# Designing a minibinder against a redoxin domain-containing protein

The target was a redoxin domain-containing protein from Aquificaceae, possibly a single domain of it.

Target sequence: MIKALLFFIFLILLSCKEETIYDLTFFDLSGRAVKIGSQGNKLLLYVWSGTCIGHTEDLKVLNSNYEKLTKDYLVVSVAVFMTSEGIKEFLQKVKIEPRFPILADPKGNLTEIEKLIFLPATLVFTPEGKLLNNYPRFPLQRLMSGLHHHY

Starting binder: DRVRRLAIFLAKLAIEFFRRADDPGISKEDLRDQAEFTLGMMELLIKELKKKEEEAGESNPEERRKARKIARFVKSLKKAFKAKVDLVL

Predicted structure:
């Protein structure tokens, strides 16, 4: 009886889906609730928050290379612990017009399902939503090299 | 509550910094950048909590007390974290 119960509990655990990045609700810059839609490509997710110098340069580098990156990645940015309004104010202050989606995560829900060791960070996910890489900052050379091998 | 969640997250980042300080796969330059980001976020949160405390004023003493308590926690966290970062870097 105990062995059968443990086996049944194990089967239930195997059938439960872990919440993925695609299950999370974010907010666009208009304040509308949105989810990242998987598109069959790897997801390149740049994660930042409202502090200063490093992520300003990362956002500019991402902006300049957006077209190249989207050949092989779905490219999205998430600002954790920021509101849509706070993101807009920041972008106006630093005079960035993003070519990529920037989503708000005001409650930091992303930090509950992904261990963010570094911020700002670049996360790479499979099309199914499994984490492949967690890089500090925005390592353009590594991301460009990764377009052609391993994962 | 966003500010409380952020304060907890910053505490987790501070703890993780020391777990990673001995990791040979992480450069000292990356550790230094992470410390600067973490300290910068702590400073911004302290400023935001000070503003929330002022906005609550005497008309909302419960919200004023909550903001003050979290700010004290983040200030203590920042002081302890900066001292430990200086020892490692």
């Amino acid at each position: 009886m105990i062995k059968a119960l443990l086996f049944f509990i194990f089967l239930i655990l195997l059938s439960c889906k872990e919440e993925t990045i695609y299950d999370l609700t974010f907010f666009d810059l208009s304040g509308r609730a949105v989810k990242i839609g998987s598109q069959g490509n790897k997801l390149l997710l740049y994660v930042w928050s409202g502090t200063c110098i490093g992520h300003t340069e990362d956002l500019k580098v991402l902006n300049s290379n957006y077209e190249k990156l989207t050949k092989d990645y779905l490219v999205v940015s998430v600002a954790v612990f920021m509101t849509s309004e706070g993101i807009k104010e920041f972008l106006q202050k630093v005079k960035i017009e993003p070519r990529f989606p920037i989503l708000a995560d005001p409650k930091g829900n992303l930090t509950e399902i992904e261990k963010l060791i570094f911020l700002p960070a670049t996360l790479v996910f499979t099309p199914e939503g499994k984490l492949l890489n967690n890089y500090p900052r925005f390592p353009l050379q590594r991301l460009m090299s990764g377009l052609h091998h391993h994962y | 509550d966003r500010v409380r969640r952020l304060a907890i997250f910053l505490a987790k980042l501070a703890i993780e910094f020391f777990r990673r300080a001995d990791d040979p796969g992480i450069s000292k330059e990356d550790l230094r950048d992470q410390a600067e980001f973490t300290l910068g976020m702590m400073e911004l949160l302290i400023k935001e909590l000070k503003k929330k405390e002022e906005e609550a004023g005497e008309s909302n003493p419960e919200e004023r007390r909550k903001a003050r308590k979290i700010a004290r926690f983040v200030k203590s966290l920042k002081k302890a974290f900066k001292a430990k970062v200086d020892l490692v870097l």

All structures and changes in binding described here were predicted by computer, not measured.

Mutant 1. The binder's Ile26 was changed to Ala and Met41 to Gln; relative to the starting design, predicted binding deteriorated. Ile26, in a loop, had rested against the target's Phe118, whereas Ala made no steady contact. In helix 2, Gln41 replaced methionine's packing against the target's Ser49 and Thr51 with a hydrogen bond to Thr51. Lost nonpolar contact at either site could explain the result. The starting design remained the current lead.

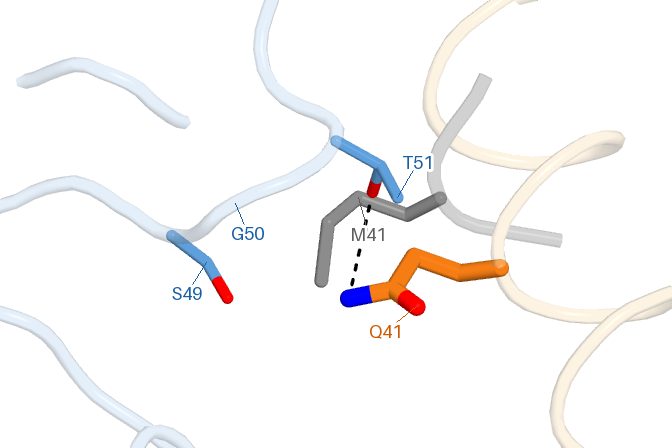
Met41 to Gln beside the target's Ser49, Gly50 and Thr51, with the old side chain in gray, the new one in orange and target residues in blue. Here and below, any dashes link polar atoms that lie close in one sampled model; a bond that most other predictions lack is treated as absent in the text.

Mutant 2. Carrying Asp33 to Phe in helix 2, the binder was predicted to bind more strongly than the current lead. Asp33 had formed a salt bridge with the target's Arg137. The phenyl ring gave that up but lay against the target's His55, Pro120 and Arg137, while the binder's Leu13 gained contact with the target's Leu119. Covering this patch was probably worth more than an ion pair that had to compete with water. This mutant became the current lead.

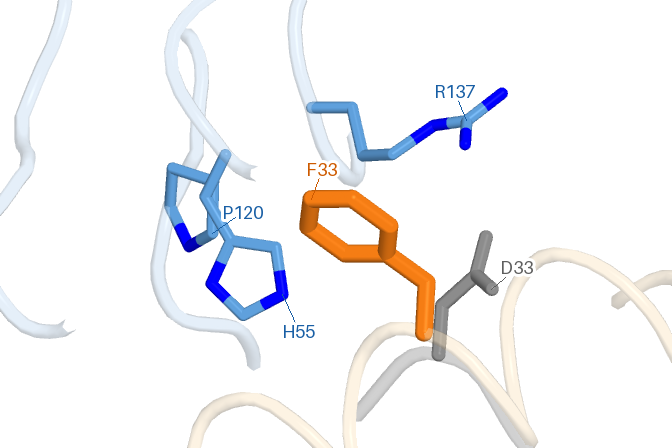
Asp33 to Phe, with the target's His55, Pro120 and Arg137.

Mutant 3. Leu6 to Ile, in helix 1, amounted to a large downgrade in predicted binding. Both side chains touched the target's Phe81, although the binder's Arg2 lost contact with the target's Pro106. Isoleucine branches closer to the backbone and may have sat less comfortably in the helix, but the contacts did little to explain so large a drop. Leu6 was kept.

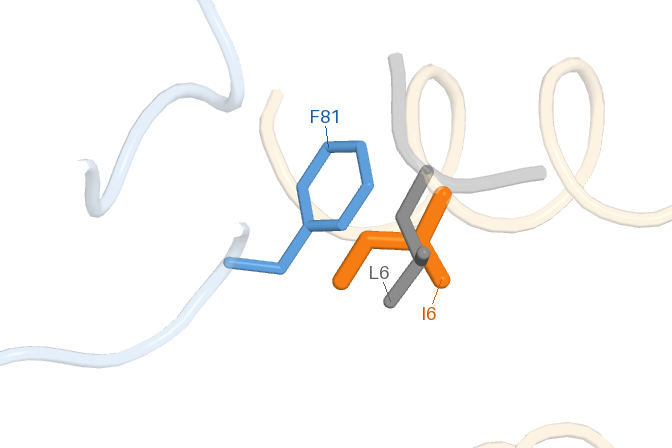
Leu6 to Ile, next to the target's Phe81.

Mutant 4. Asp30 to Glu, in helix 2, appeared to compromise predicted binding severely. Asp30 had sat against the target's Pro136, which the longer Glu only grazed. Elsewhere, the binder's Leu13 lost the target's Leu119, and its Glu16 lost a salt bridge to the target's Lys115. Since the charge was the same, the extra length was the likelier problem. The change was discarded.

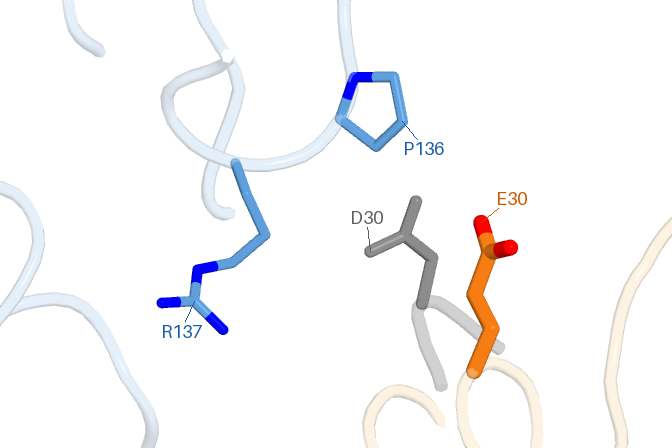
Asp30 to Glu, near the target's Pro136 and Arg137.

Mutant 5. This mutant had Leu13 to Met in helix 1, and its computed target binding was enhanced. Like leucine, methionine contacted the target's Leu119. Farther along the helix, the binder's Arg2 gained packing against the target's Phe81, Met82 and Thr83, while its Arg5 lost hydrogen bonds to the target's Lys107 and Asn109. The flexible side chain may have let the helix settle differently, though its own contacts did not explain the gain. This mutant became the current lead.

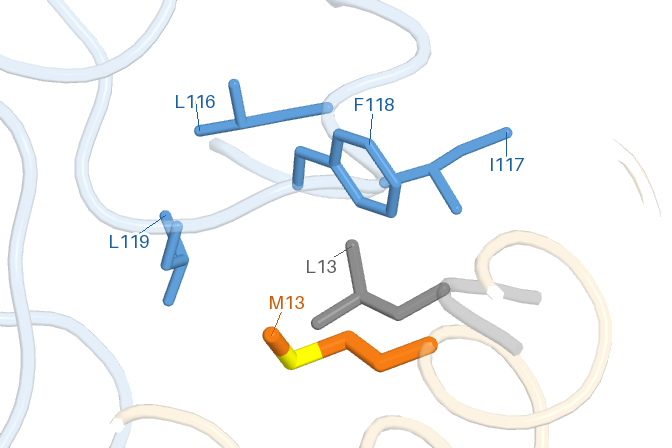
Leu13 to Met, beside the target's Leu116, Ile117, Phe118 and Leu119.

Mutant 6. With Arg20 to Gln in helix 1, predicted binding deteriorated sharply relative to the current lead. Arg20 had lain against the target's Phe118, while the shorter, neutral Gln touched the target's Ile117 instead. The binder's Phe9 also lost its contact with that isoleucine. Arginine's long chain and flat, charged tip suit an aromatic ring, which may be why it was hard to replace. Arg20 stayed.

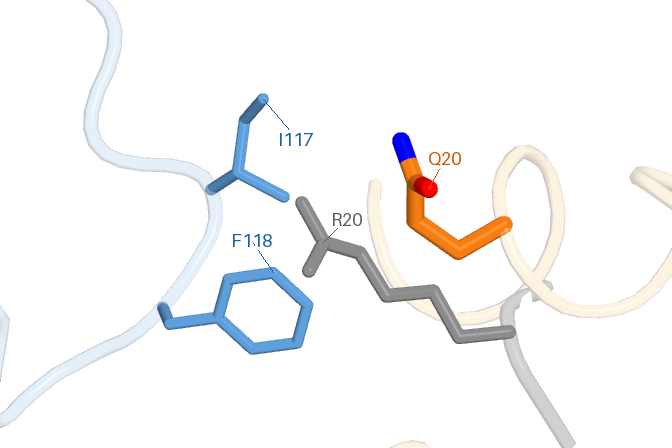
Arg20 to Gln, with the target's Ile117 and Phe118.

Mutant 7. Carrying Arg2 to Tyr at the start of helix 1, the binder was expected to bind much more weakly than the current lead. Arg2 had hydrogen-bonded to the backbone of the target's Phe81 and touched Phe81, Met82, Thr83 and Pro106. Tyrosine retained only the packing against Phe81. A rigid ring apparently could not match arginine's reach or place a hydrogen-bond donor at the same spot. The change was dropped.

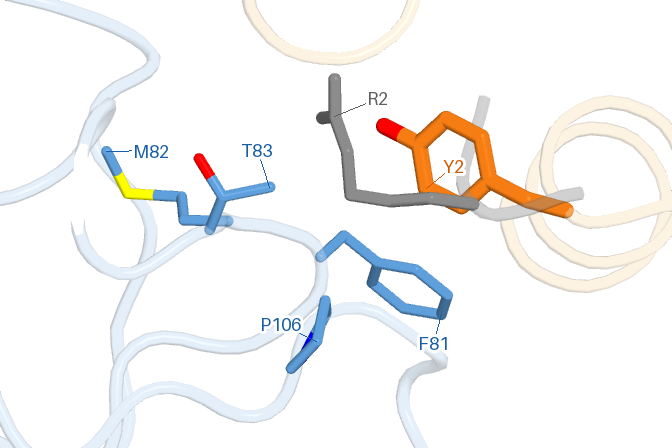
Arg2 to Tyr, among the target's Phe81, Met82, Thr83 and Pro106.

Mutant 8. Gly40 to Ala and Leu44 to Asp, both in helix 2, were together a downgrade to predicted binding. Position 40 brushed the target's Cys52 before and after. Leu44 had covered the target's Gly50 and Thr51, whereas Asp hydrogen-bonded to the side chain and backbone of Thr51. The binder's Phe37 lost its own backbone hydrogen bond to that threonine. The new bonds may not have repaid the cost of stripping water from a carboxylate, though Ala40 could also have contributed. Neither change was kept.

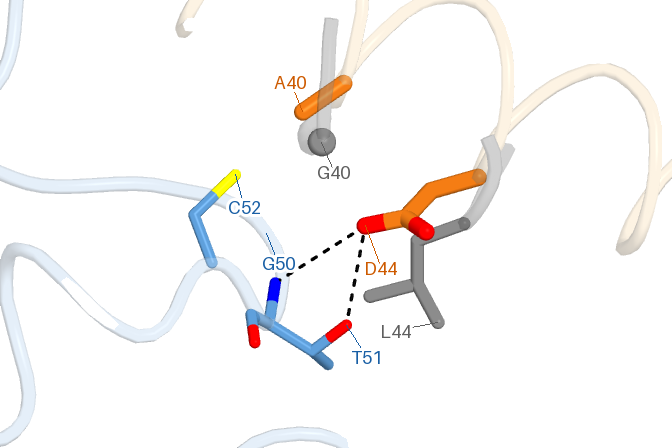
Leu44 to Asp and Gly40 to Ala, near the target's Gly50, Thr51 and Cys52.

Mutant 9. Phe37 to Asn, in helix 2, appeared to compromise predicted binding greatly. The ring had spanned the target's Thr51, His55, Leu119 and Pro120. Asn hydrogen-bonded to Thr51 and the backbone of the target's Ile53, but no longer packed against His55, Leu119 or Pro120. Polar bonds at the rim were seemingly a poor exchange for filling this largely nonpolar site. Phe37 was retained.

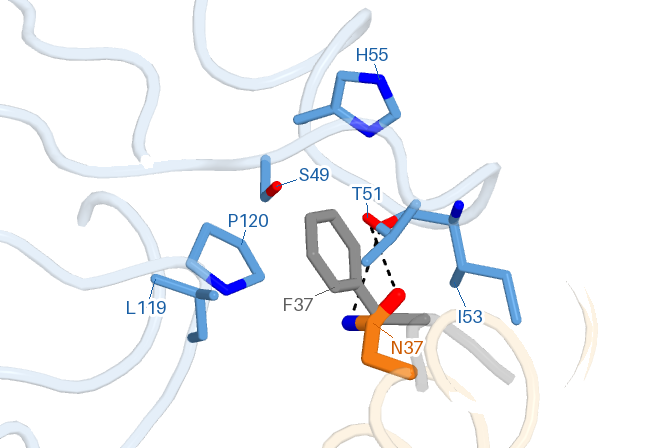
Phe37 to Asn, with the target's Thr51, Ile53, His55, Leu119 and Pro120.

Mutant 10. Asp30 to Glu was tried again, now alongside Met13, and computed target binding was diminished. In the current lead, Asp30 only skimmed the target's Arg137, and Glu found no steady partner. As in mutant 4, binder position 13 lost contact with the target's Leu119. This suggested a small disturbance of the wider interface, since Asp30 had little direct contact to lose. Asp30 stayed.

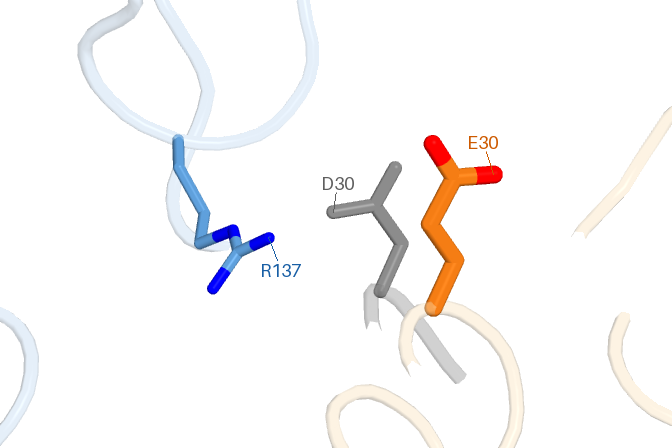
Asp30 to Glu, near the target's Arg137.

Mutant 11. With Phe37 to Ser, predicted binding deteriorated steeply relative to the current lead. In place of the ring's broad contact with the target's Thr51, His55, Leu119 and Pro120, serine just reached Leu119. The binder shifted on the target, and its Phe9 and Met13 lost contacts with the target's Ile117 and Leu119, respectively. Together with mutant 9, this suggested that the bulky ring helped seat the whole binder. The change was rejected.

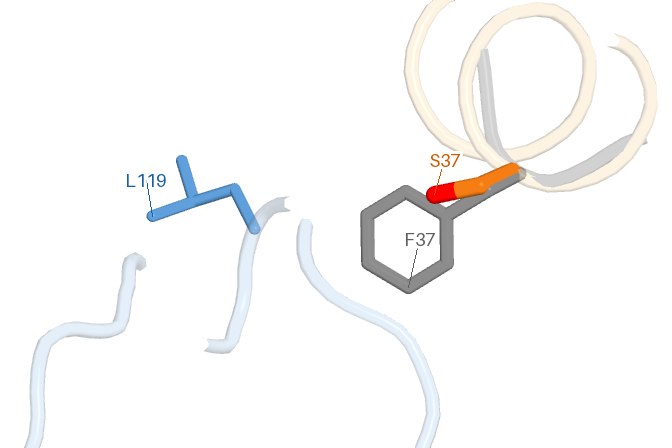
Phe37 to Ser beside the target's Leu119, with the old binder laid onto the new pose.

Mutant 12. Carrying Gln34 to Glu and Gly40 to Tyr in helix 2, the binder was predicted to be far weaker than the current lead. Gln34 had touched the target's Phe118 and hydrogen-bonded to the backbone of Leu119, while Gly40 lay close to the target's Thr51 and Cys52. The mutant could not be placed reliably, so its contacts were unknown. Glutamate cannot donate a hydrogen bond as glutamine does, and tyrosine may have been too large for glycine's space. Either could have been responsible, and both were dropped.

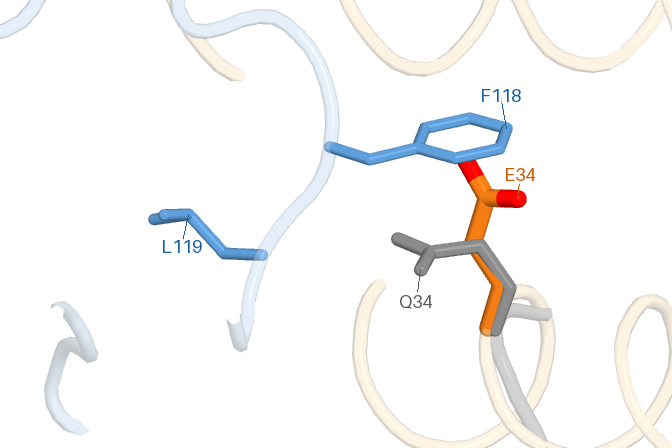
Gln34 to Glu near the target's Phe118 and Leu119, with the mutant laid onto the earlier design's pose.

Mutant 13. Met13 to Gln and Gln34 to Lys were jointly an upgrade to predicted binding. Where Met13 had packed against the target's Leu119, Gln hydrogen-bonded to the backbone of Ile117 and Leu119 and touched Phe118. Lys34 gave up the old bond to Leu119 but bonded to the backbone of the target's Phe118 and Pro120, with its chain lying against Phe118 and Pro136. Both helices thus engaged the exposed backbone of one target loop, a plausible source of the gain, although neither change was tested alone. This mutant became the current lead.

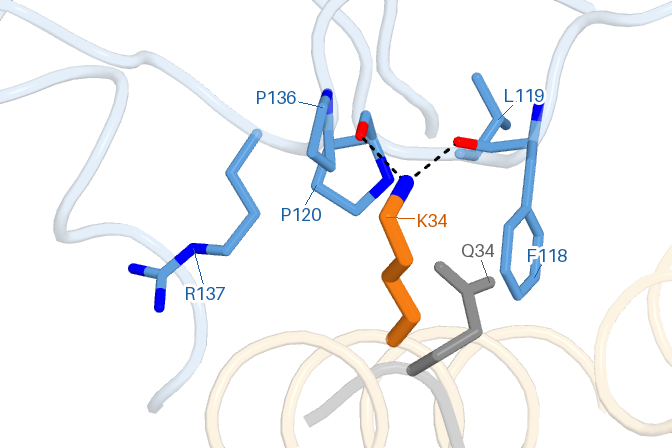
Gln34 to Lys, with the target's Phe118, Leu119, Pro120, Pro136 and Arg137.

Mutant 14. Phe9 to Ser in helix 1, combined with Phe33 to Val in helix 2, appeared to compromise predicted binding severely. Phe9 had contacted the target's Phe81, Thr111 and Leu119, and Phe33 had covered the target's His55, Pro120 and Arg137. No dependable binding arrangement emerged for the mutant. Removing a ring from each helix probably cost too much buried surface, though the loss could not be divided between them. Both phenylalanines stayed.

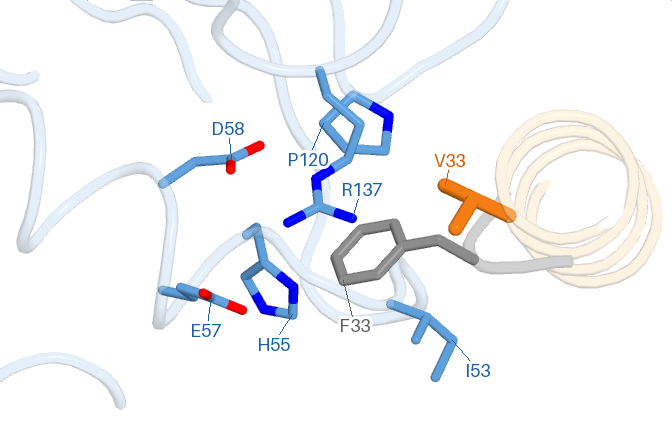
Phe33 to Val, with nearby target residues including His55, Pro120 and Arg137.

Mutant 15. This mutant combined Gln13 to Ile with Glu36 to Gln, and its computed target binding was greatly diminished. Ile13 still touched the target's Phe118 but could not form the backbone hydrogen bonds to Ile117 and Leu119. In helix 2, Gln36 lost glutamate's contact with the target's His55. The binder's Lys34 also lost its bond to the target's Phe118. The thinned hydrogen-bond network was a likely cause, though the change at position 36 may have shared the blame. Neither was kept.

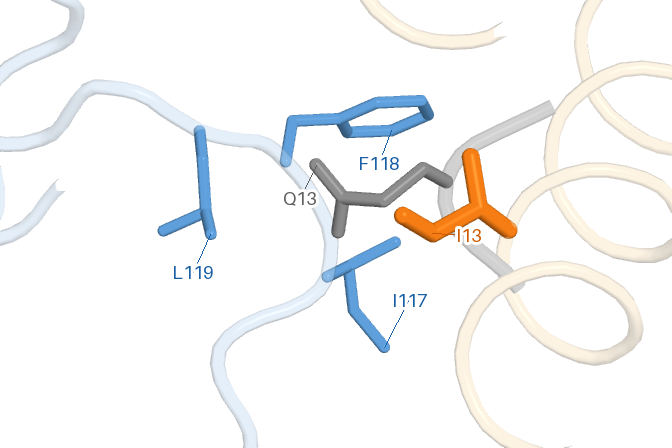
Gln13 to Ile, beside the target's Ile117, Phe118 and Leu119.

Mutant 16. With Ile26 to Leu in the binder's loop, predicted binding persisted about unchanged. Leucine kept the contact with the target's Pro136 and added one with Phe118. The position apparently accepted either of these similarly sized nonpolar side chains, and the extra contact brought no clear benefit. The current lead kept Ile26.

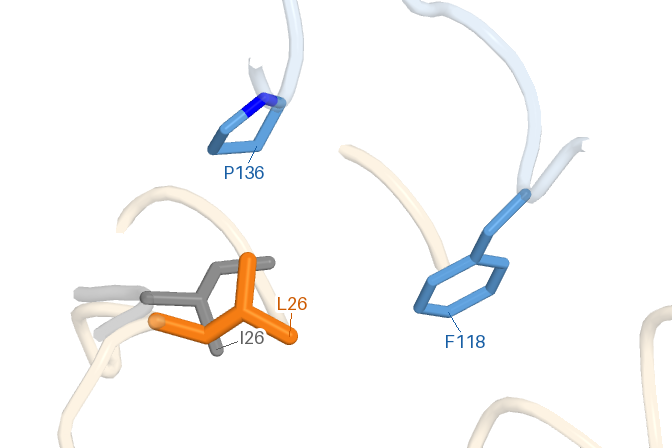
Ile26 to Leu, with the target's Phe118 and Pro136.

Mutant 17. Carrying Arg2 to Phe, the binder was expected to be much weaker than the current lead. The ring touched the target's Phe81 but lost arginine's hydrogen bond to that residue's backbone and its contact with Pro106. The binder's Arg5 lost its packing against Phe81 too. As with tyrosine in mutant 7, aromatic contact alone seemed unable to replace a long hydrogen-bond donor. Arg2 was retained.

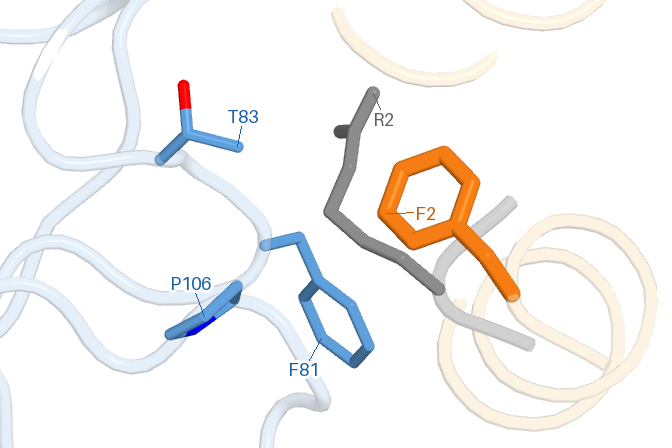
Arg2 to Phe, near the target's Phe81, Thr83 and Pro106.

Mutant 18. Phe37 to Asn, repeated with Gln13 and Lys34 present, was a downgrade to predicted binding. Phe37 had packed against the target's Trp48, Thr51, His55, Leu119 and Pro120, whereas Asn made only glancing contacts around the site. The binder's Gln13 also lost its bond to the backbone of the target's Leu119. The added polar interactions evidently did not make the ring dispensable, and the change was discarded.

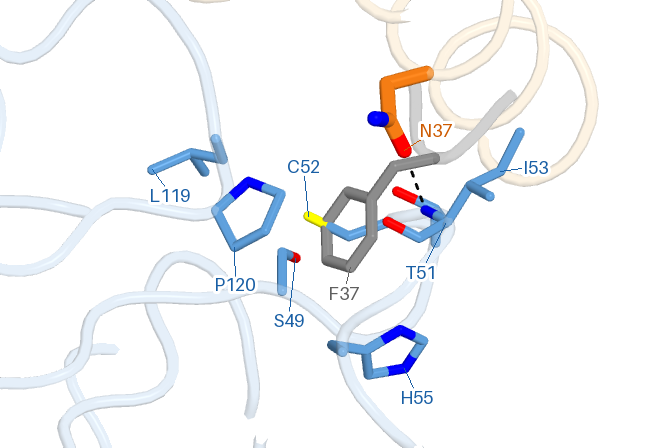
Phe37 to Asn, with target residues including Thr51, Cys52, Ile53, His55, Leu119 and Pro120.

The best design was mutant 13, which differed from the start by Leu13 to Gln, Asp33 to Phe and Gln34 to Lys. It was predicted to bind far better than the starting design, and its interface was modelled with confidence.

Final binder: DRVRRLAIFLAKQAIEFFRRADDPGISKEDLRFKAEFTLGMMELLIKELKKKEEEAGESNPEERRKARKIARFVKSLKKAFKAKVDLVL

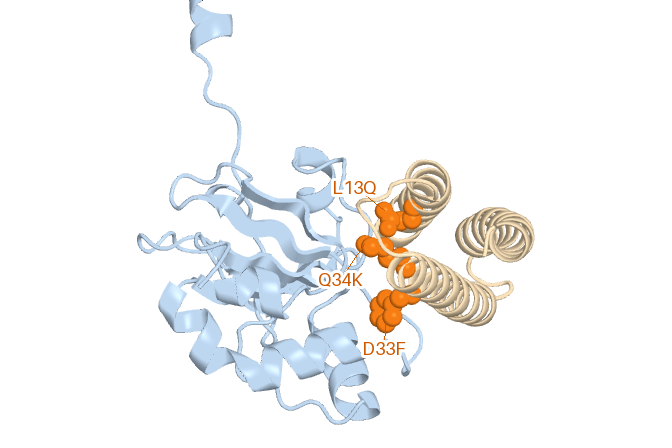
The whole final complex, with the target in pale blue, the binder in pale orange and the side chains that differ from the start as orange spheres.

For this target, the predictions favored aromatic packing combined with hydrogen bonds to loop backbone. The binder's Phe37 occupied the site around the target's Trp48, Thr51, His55, Leu119 and Pro120, and Phe33 covered the neighboring patch out to Arg137. Gln13 and Lys34, favored as a pair, supplied long polar side chains for the target's backbone from Ile117 to Pro120. Arginine was preferred at binder positions 2 and 20, against the target's Phe81 and Phe118, respectively. Position 26 accepted Ile or Leu. The binder's Phe9, Met41 and Leu44 also appeared worth keeping, though they were changed only in combinations.

The predictions disfavored small polar residues at binder position 37, aromatic rings at position 2, Gln at position 20, and even the conservative changes Leu6 to Ile and Asp30 to Glu. Mutants that traded nonpolar packing for hydrogen bonds near the target's Thr51 consistently fared worse, so the favored binder kept that region covered with large nonpolar side chains.